# Side-chain swaps in a minibinder against a DUF3126 protein

The target is a DUF3126 domain-containing protein from Alphaproteobacteria.

Target sequence: MTRSEIARVQEYLRITFANPRIVVKPPKKQGQPVEVYCADEFIGVLHRDEDEGEVSYDLHMSILDLDLPPDPSDARGL

Starting binder: MSLREAVRIVRREIVRRFRDEWDEIKEKVRRTGDLEGVVREFFRELEPLFRKYGVEGNVEELRRDGRSYYKELREAEREARAR

The predicted pose of the binder on its target:
Amino acid sequence: MTRSEIARVQEYLRITFANPRIVVKPPKKQGQPVEVYCADEFIGVLHRDEDEGEVSYDLHMSILDLDLPPDPSDARGL
Amino acid sequence: MSLREAVRIVRREIVRRFRDEWDEIKEKVRRTGDLEGVVREFFRELEPLFRKYGVEGNVEELRRDGRSYYKELREAEREARAR
Repeated sequence: MTRSEIARVQEYLRITFANPRIVVKPPKKQGQPVEVYCADEFIGVLHRDEDEGEVSYDLHMSILDLDLPPDPSDARGL
Repeated sequence: MSLREAVRIVRREIVRRFRDEWDEIKEKVRRTGDLEGVVREFFRELEPLFRKYGVEGNVEELRRDGRSYYKELREAEREARAR
């Protein structure tokens, strides 16, 4: 991915999620994974896909059960 | 130290190693055609880290952090198997 693509996808994610702390990190070496962060925490990897001349970008974000907060309806107790 | 804090530290190291060892990981998948085996070995090498932070019981959950990287590794696996 080019630096321009990284900047444009970052702006898209920031607008779409209304979150200015989303960062698409440029890799140090071409061909390395393009990592995505929110508030300095890793959230996933961005992949560029090209099919029949059409370009798209996939953000893969793994949401682990151990990262899930309690059900808000159960949060009445201290 | 809470479990959540321990997982954050360990996740950062998992991510760092995927980044730093990326070329080697992809080459192993290309050579073997065995994404799952390569990833299992990668996480086995992290067992001392998991022990240090008390997350040995969460290894299978933490292994899923690697899934974000899998698209390109699956492509390398498919290419290897097509030969």

No binder here has been made or tested; all structures and binding effects are computed predictions.

## R11L and R64N

R11L and R64N on the binder send predicted binding sharply down against the template, the best design so far. In helix 1, R11 forms a salt bridge with target D67, which leucine cannot make, while R64 in helix 3 only grazes the target. The variant has no reliable pose, and the swaps' effects cannot be separated.

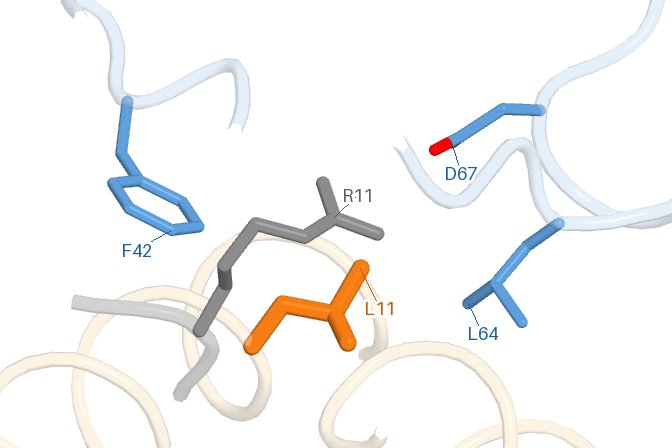
R11L beside target F42, L64 and D67, with the old side chain gray, the new one orange and target residues blue. The close-ups each come from a single predicted structure, whose polar contacts are dashed; the text goes by what most predictions agree on, which may be fewer bonds.

## R11Q and D23E

With R11Q and D23E introduced, predicted affinity falls steeply. Glutamate keeps the charge that pairs binder D23 with target K29, but glutamine lacks the charge that pairs R11 with target D67. No dependable pose emerges, so the second change is only the likelier cause.

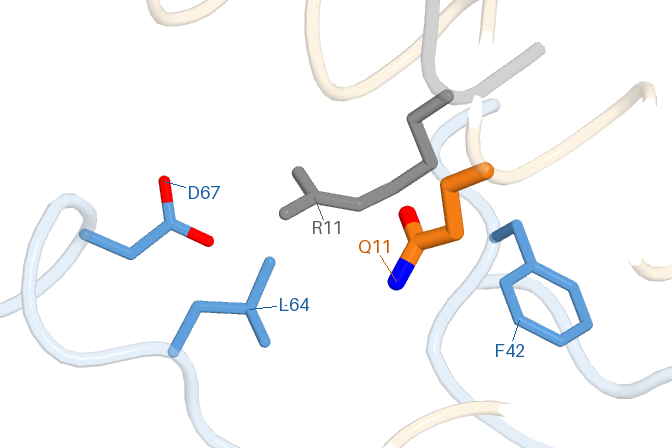
R11Q beside target F42, L64 and D67.

## W22Y and Y69N

In the predictions, W22Y with Y69N appears to compromise binding severely. Both original rings rest on target P33. Binder Y69, in helix 3, also covers target F42 and V45 and hydrogen-bonds to E35. Asparagine is probably too small and polar for this patch, although the variant's placement is uncertain.

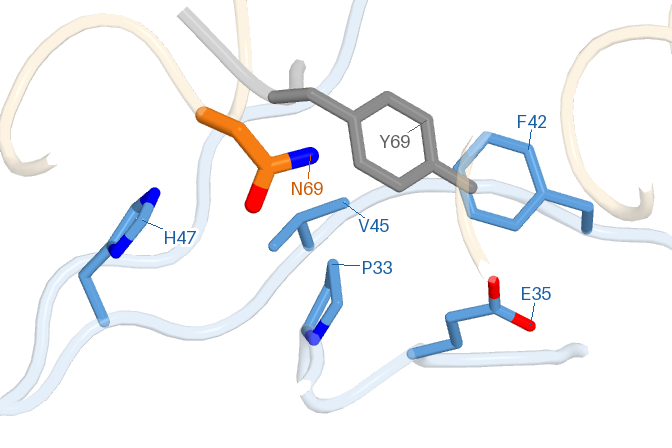
Y69N beside target P33, E35, F42, V45 and H47.

## W22Y, D23N and D65Q

For W22Y, D23N and D65Q together, predicted affinity is greatly improved, and this variant becomes the template. Binder Y22 stays against target P33 but loses tryptophan's hydrogen bond to the G31 backbone. N23 trades the salt bridge to target K29 for a hydrogen bond to the Q30 backbone and contact with G31. Binder Q65 reaches target F42, and binder R19 and S68 gain hydrogen bonds.

Removing two acidic groups may suit this acid-rich target, but no swap can be credited alone. Since W22Y is tolerated here, Y69N more likely explains the preceding loss.

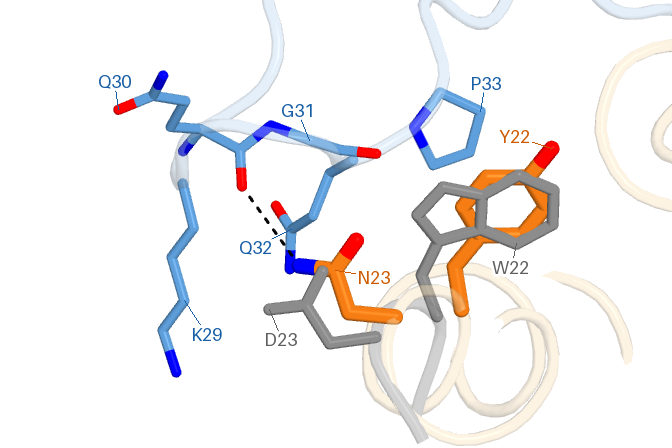
W22Y and D23N beside target K29, Q30, G31, Q32 and P33.

## V15L, N23P and S68R

V15L, N23P and S68R bring predicted binding far below the template's, with no trustworthy pose. Leucine adds bulk where binder V15 meets target F42, and proline removes N23's hydrogen-bonding amide and may distort helix 1. Binder S68 nestles against target V45 and H60 and hydrogen-bonds to H47, H60 and S62, probably leaving little room for arginine. Any of the three could be responsible.

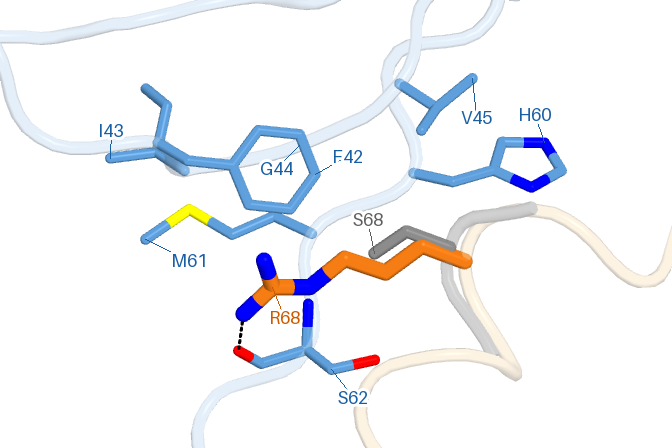
S68R beside target F42, V45, H60 and S62.

## R11K and S68R

With R11K and S68R, modelled affinity drops markedly, and again the binder cannot be placed reliably. Lysine keeps the positive charge facing target D67, though with shorter reach. The recurrence of S68R supports crowding at that position, without clearing R11K.

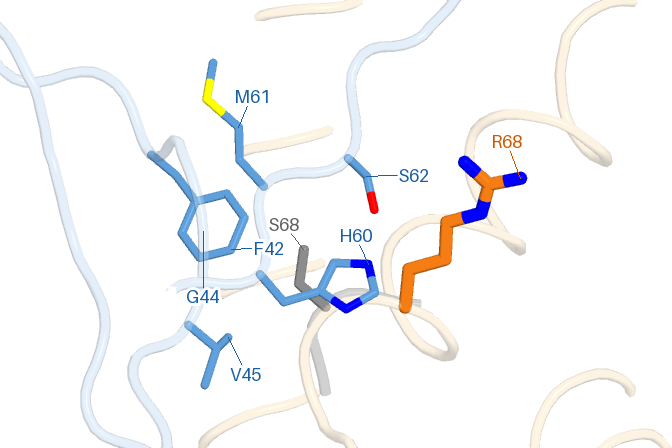
S68R, overlaid on the earlier design's pose, beside target F42, V45, H60 and S62.

## E61Q

E61Q appears to boost predicted binding and is carried forward. Binder E61, in helix 3, lies against target L66 but holds its negative charge near target D65. Glutamine keeps that contact and hydrogen-bonds to the backbones of both residues. The gain probably comes from replacing a repelled carboxylate with a similarly sized hydrogen-bond donor.

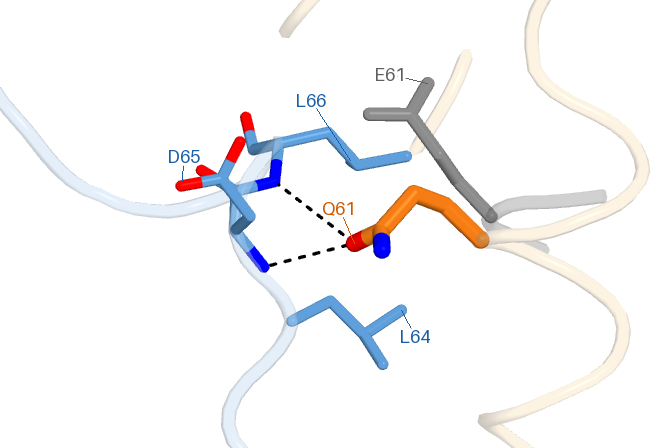
E61Q beside target L64, D65 and L66.

## R12F and P48D

For R12F with P48D, predicted affinity is retained, and the template stays unchanged. Binder R12 gives up its salt bridge with target E41, and phenylalanine finds no lasting contact. Position 48, in binder helix 2, has no stable contact with either side chain.

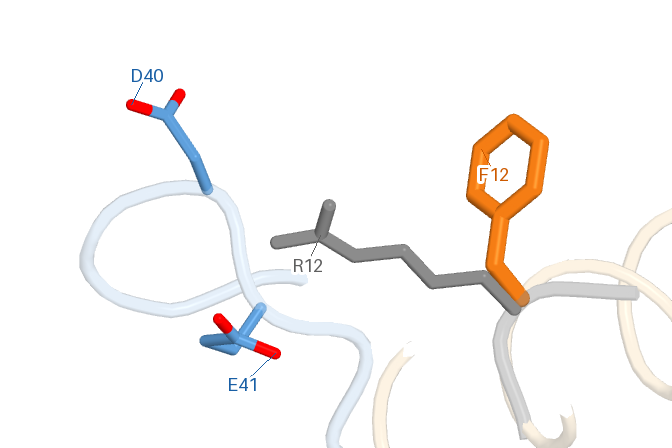
R12F beside target D40 and E41.

## R12F

R12F alone leaves predicted binding flat and is not kept. The bridge to target E41 again disappears, while binder R64 gains a backbone hydrogen bond to target S62. The bridge seems dispensable, perhaps because water competes well for these charges.

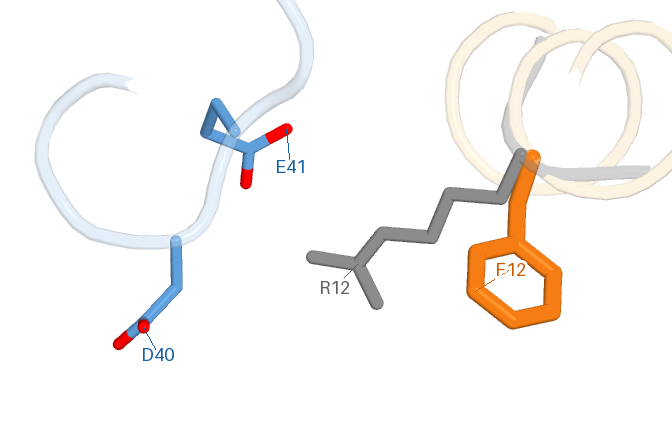
R12F beside target D40 and E41.

## K26R and E72F

With K26R and E72F, computed affinity falls sharply. Binder F72 gains packing against target P33 and H47, but R26 loses lysine's hydrogen bond to the target G31 backbone. Binder N23 also releases target Q30 and G31, and binder R19 shifts from the Q32 backbone toward the like-charged K25. The new packing apparently cannot offset a weakened hold on this loop, whichever swap causes it.

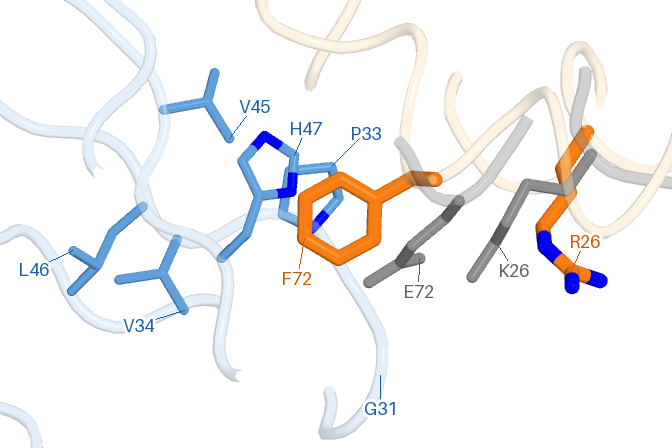
E72F and K26R beside target G31, P33, V45 and H47.

## R11N, Q65M and Y69M

R11N, Q65M and Y69M together appear to compromise predicted binding heavily, leaving no credible pose. Asparagine cannot form the salt bridge to target D67, and binder Q65 makes only glancing contacts in this template. Methionine at 69 is hydrophobic but lacks the ring that covers target P33, F42 and V45. That ring may matter, though R11N confounds the comparison.

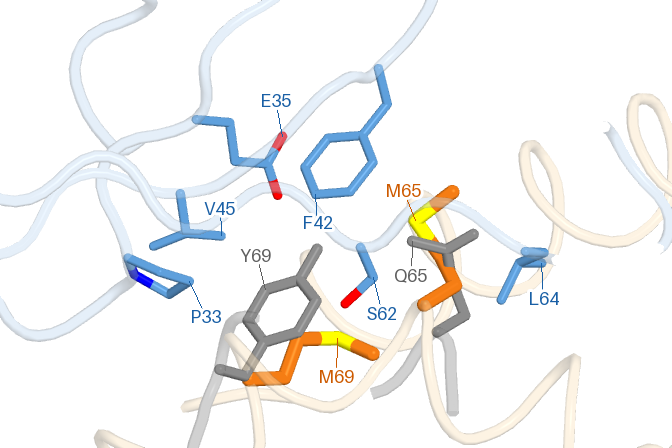
Y69M and Q65M beside target P33, E35, F42, V45, S62 and L64.

## R11L, R19K and D20N

For R11L, R19K and D20N, predicted affinity is much diminished. Binder L11 touches target L64 and D67 without a salt bridge. K19 keeps arginine's bridge to target E35 but loses the hydrogen bond to Y37, while position 20 still just brushes target Q32. Binder Q61 and S68 also lose hydrogen bonds, suggesting that the disruption extends to helix 3.

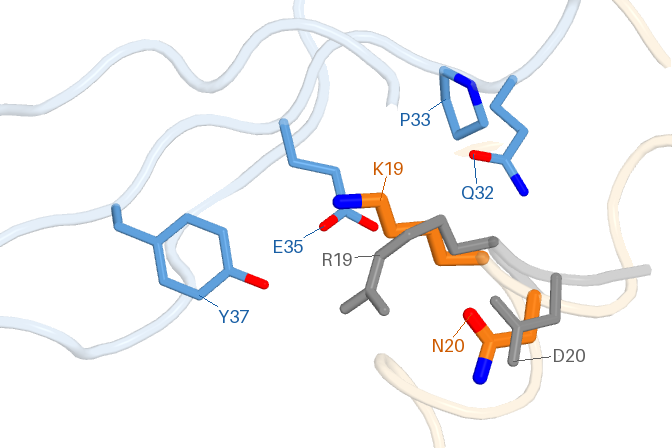
R19K and D20N beside target Q32, P33, E35 and Y37.

## R11N and K71F

R11N and K71F send predicted binding far down, with the pose unresolved. Binder K71 lies on target H47 and pairs with the acidic D49 and D58. The variant thus removes positive partners for two acidic sites, and either loss could account for the result.

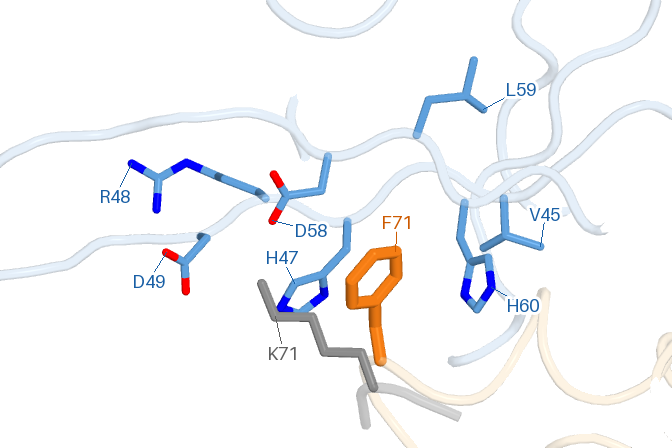
K71F beside target H47, D49, D58 and H60.

## P48D

With P48D alone, predicted affinity holds steady, and the swap is not kept. Neither side chain engages the target consistently, which fits the neutral result.

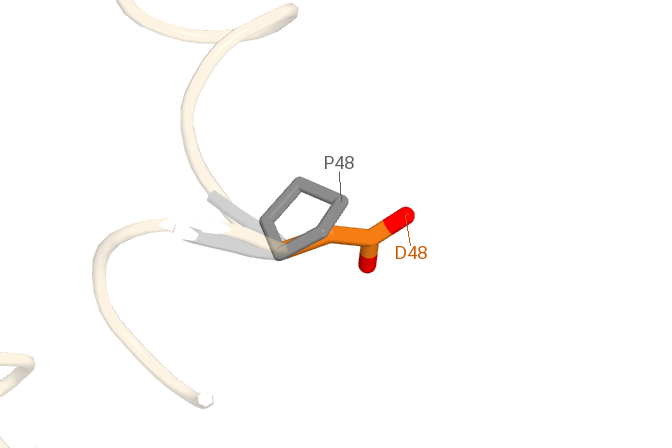
P48D, with no target residue close enough to draw.

## L35A and R63K

L35A with R63K appears to boost predicted binding, giving a new template. Neither binder position, in helices 2 and 3 respectively, makes lasting contact before or after. Binder Y69 loses its contacts with target E35 and F42, and binder R19 and E75 approach like charges. The contacts do not explain the gain.

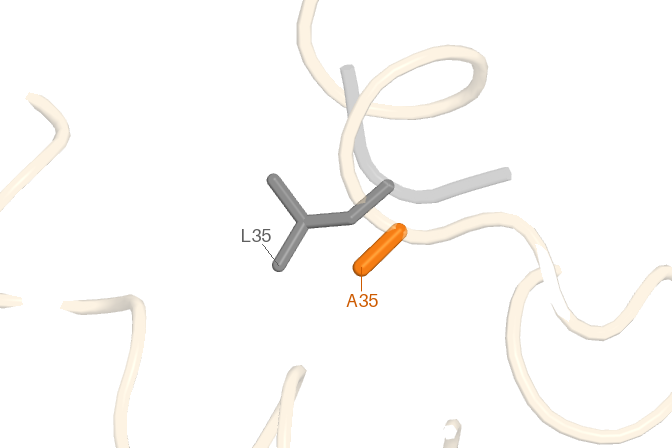
L35A, with no target residue close enough to draw.

## R19Y

For R19Y, predicted affinity is greatly diminished, and no reliable pose remains. Binder R19, in helix 1, forms a salt bridge with target E35 and hydrogen-bonds to Q32 and Y37. Neutral, rigid tyrosine probably cannot reproduce this network. As a lone swap, it shows that the predictions depend on this position.

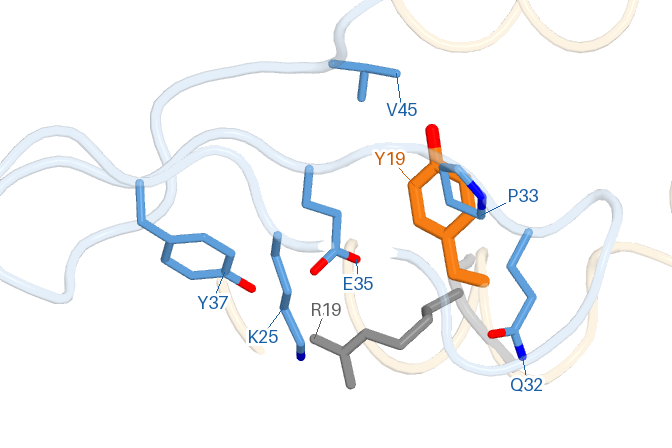
R19Y, overlaid on the earlier design's pose, beside target K25, Q32, E35 and Y37.

## The best design

The best design carries W22Y, D23N, L35A, E61Q, R63K and D65Q. Its modelled interface is confident, and it is predicted to bind far better than the starting binder.

Final binder: MSLREAVRIVRREIVRRFRDEYNEIKEKVRRTGDAEGVVREFFRELEPLFRKYGVEGNVEQLKRQGRSYYKELREAEREARAR

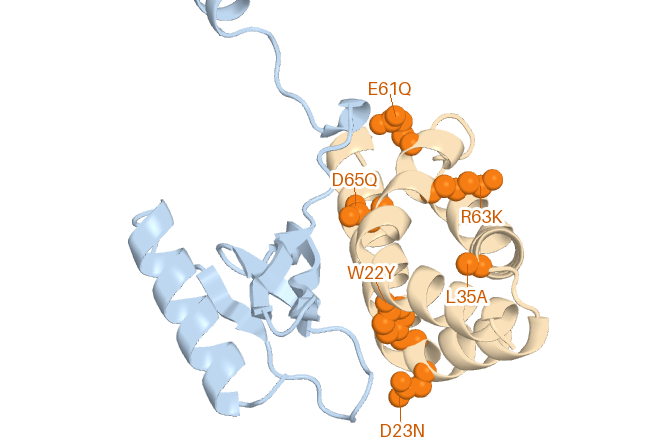
The final complex, with the target pale blue, the binder pale orange and side chains that differ from the start as orange spheres.

## What the predictions favor

Binder helices 1 and 3 carry the interface. Single swaps give the clearest preferences: arginine over tyrosine at 19, facing target E35 and Y37, and neutral glutamine over glutamate at 61, beside target D65 and L66. The R12 salt bridge appears optional.

Combined swaps more tentatively favor arginine at binder position 11 for target D67, lysine at 71 for D49, a small polar residue at 68 against H60, and an aromatic ring at 69 over P33 and V45. Binder Y22, N23 and K26 hold the target's Q30–P33 loop, while V7, V15 and L62 supply hydrophobic contact with target L66 and F42.

The predictions argue against acidic groups near target D65, bulk at binder position 68, and exchanging the charged and hydrogen-bonded contacts at 11, 19, 26 or 71 for extra hydrophobic packing.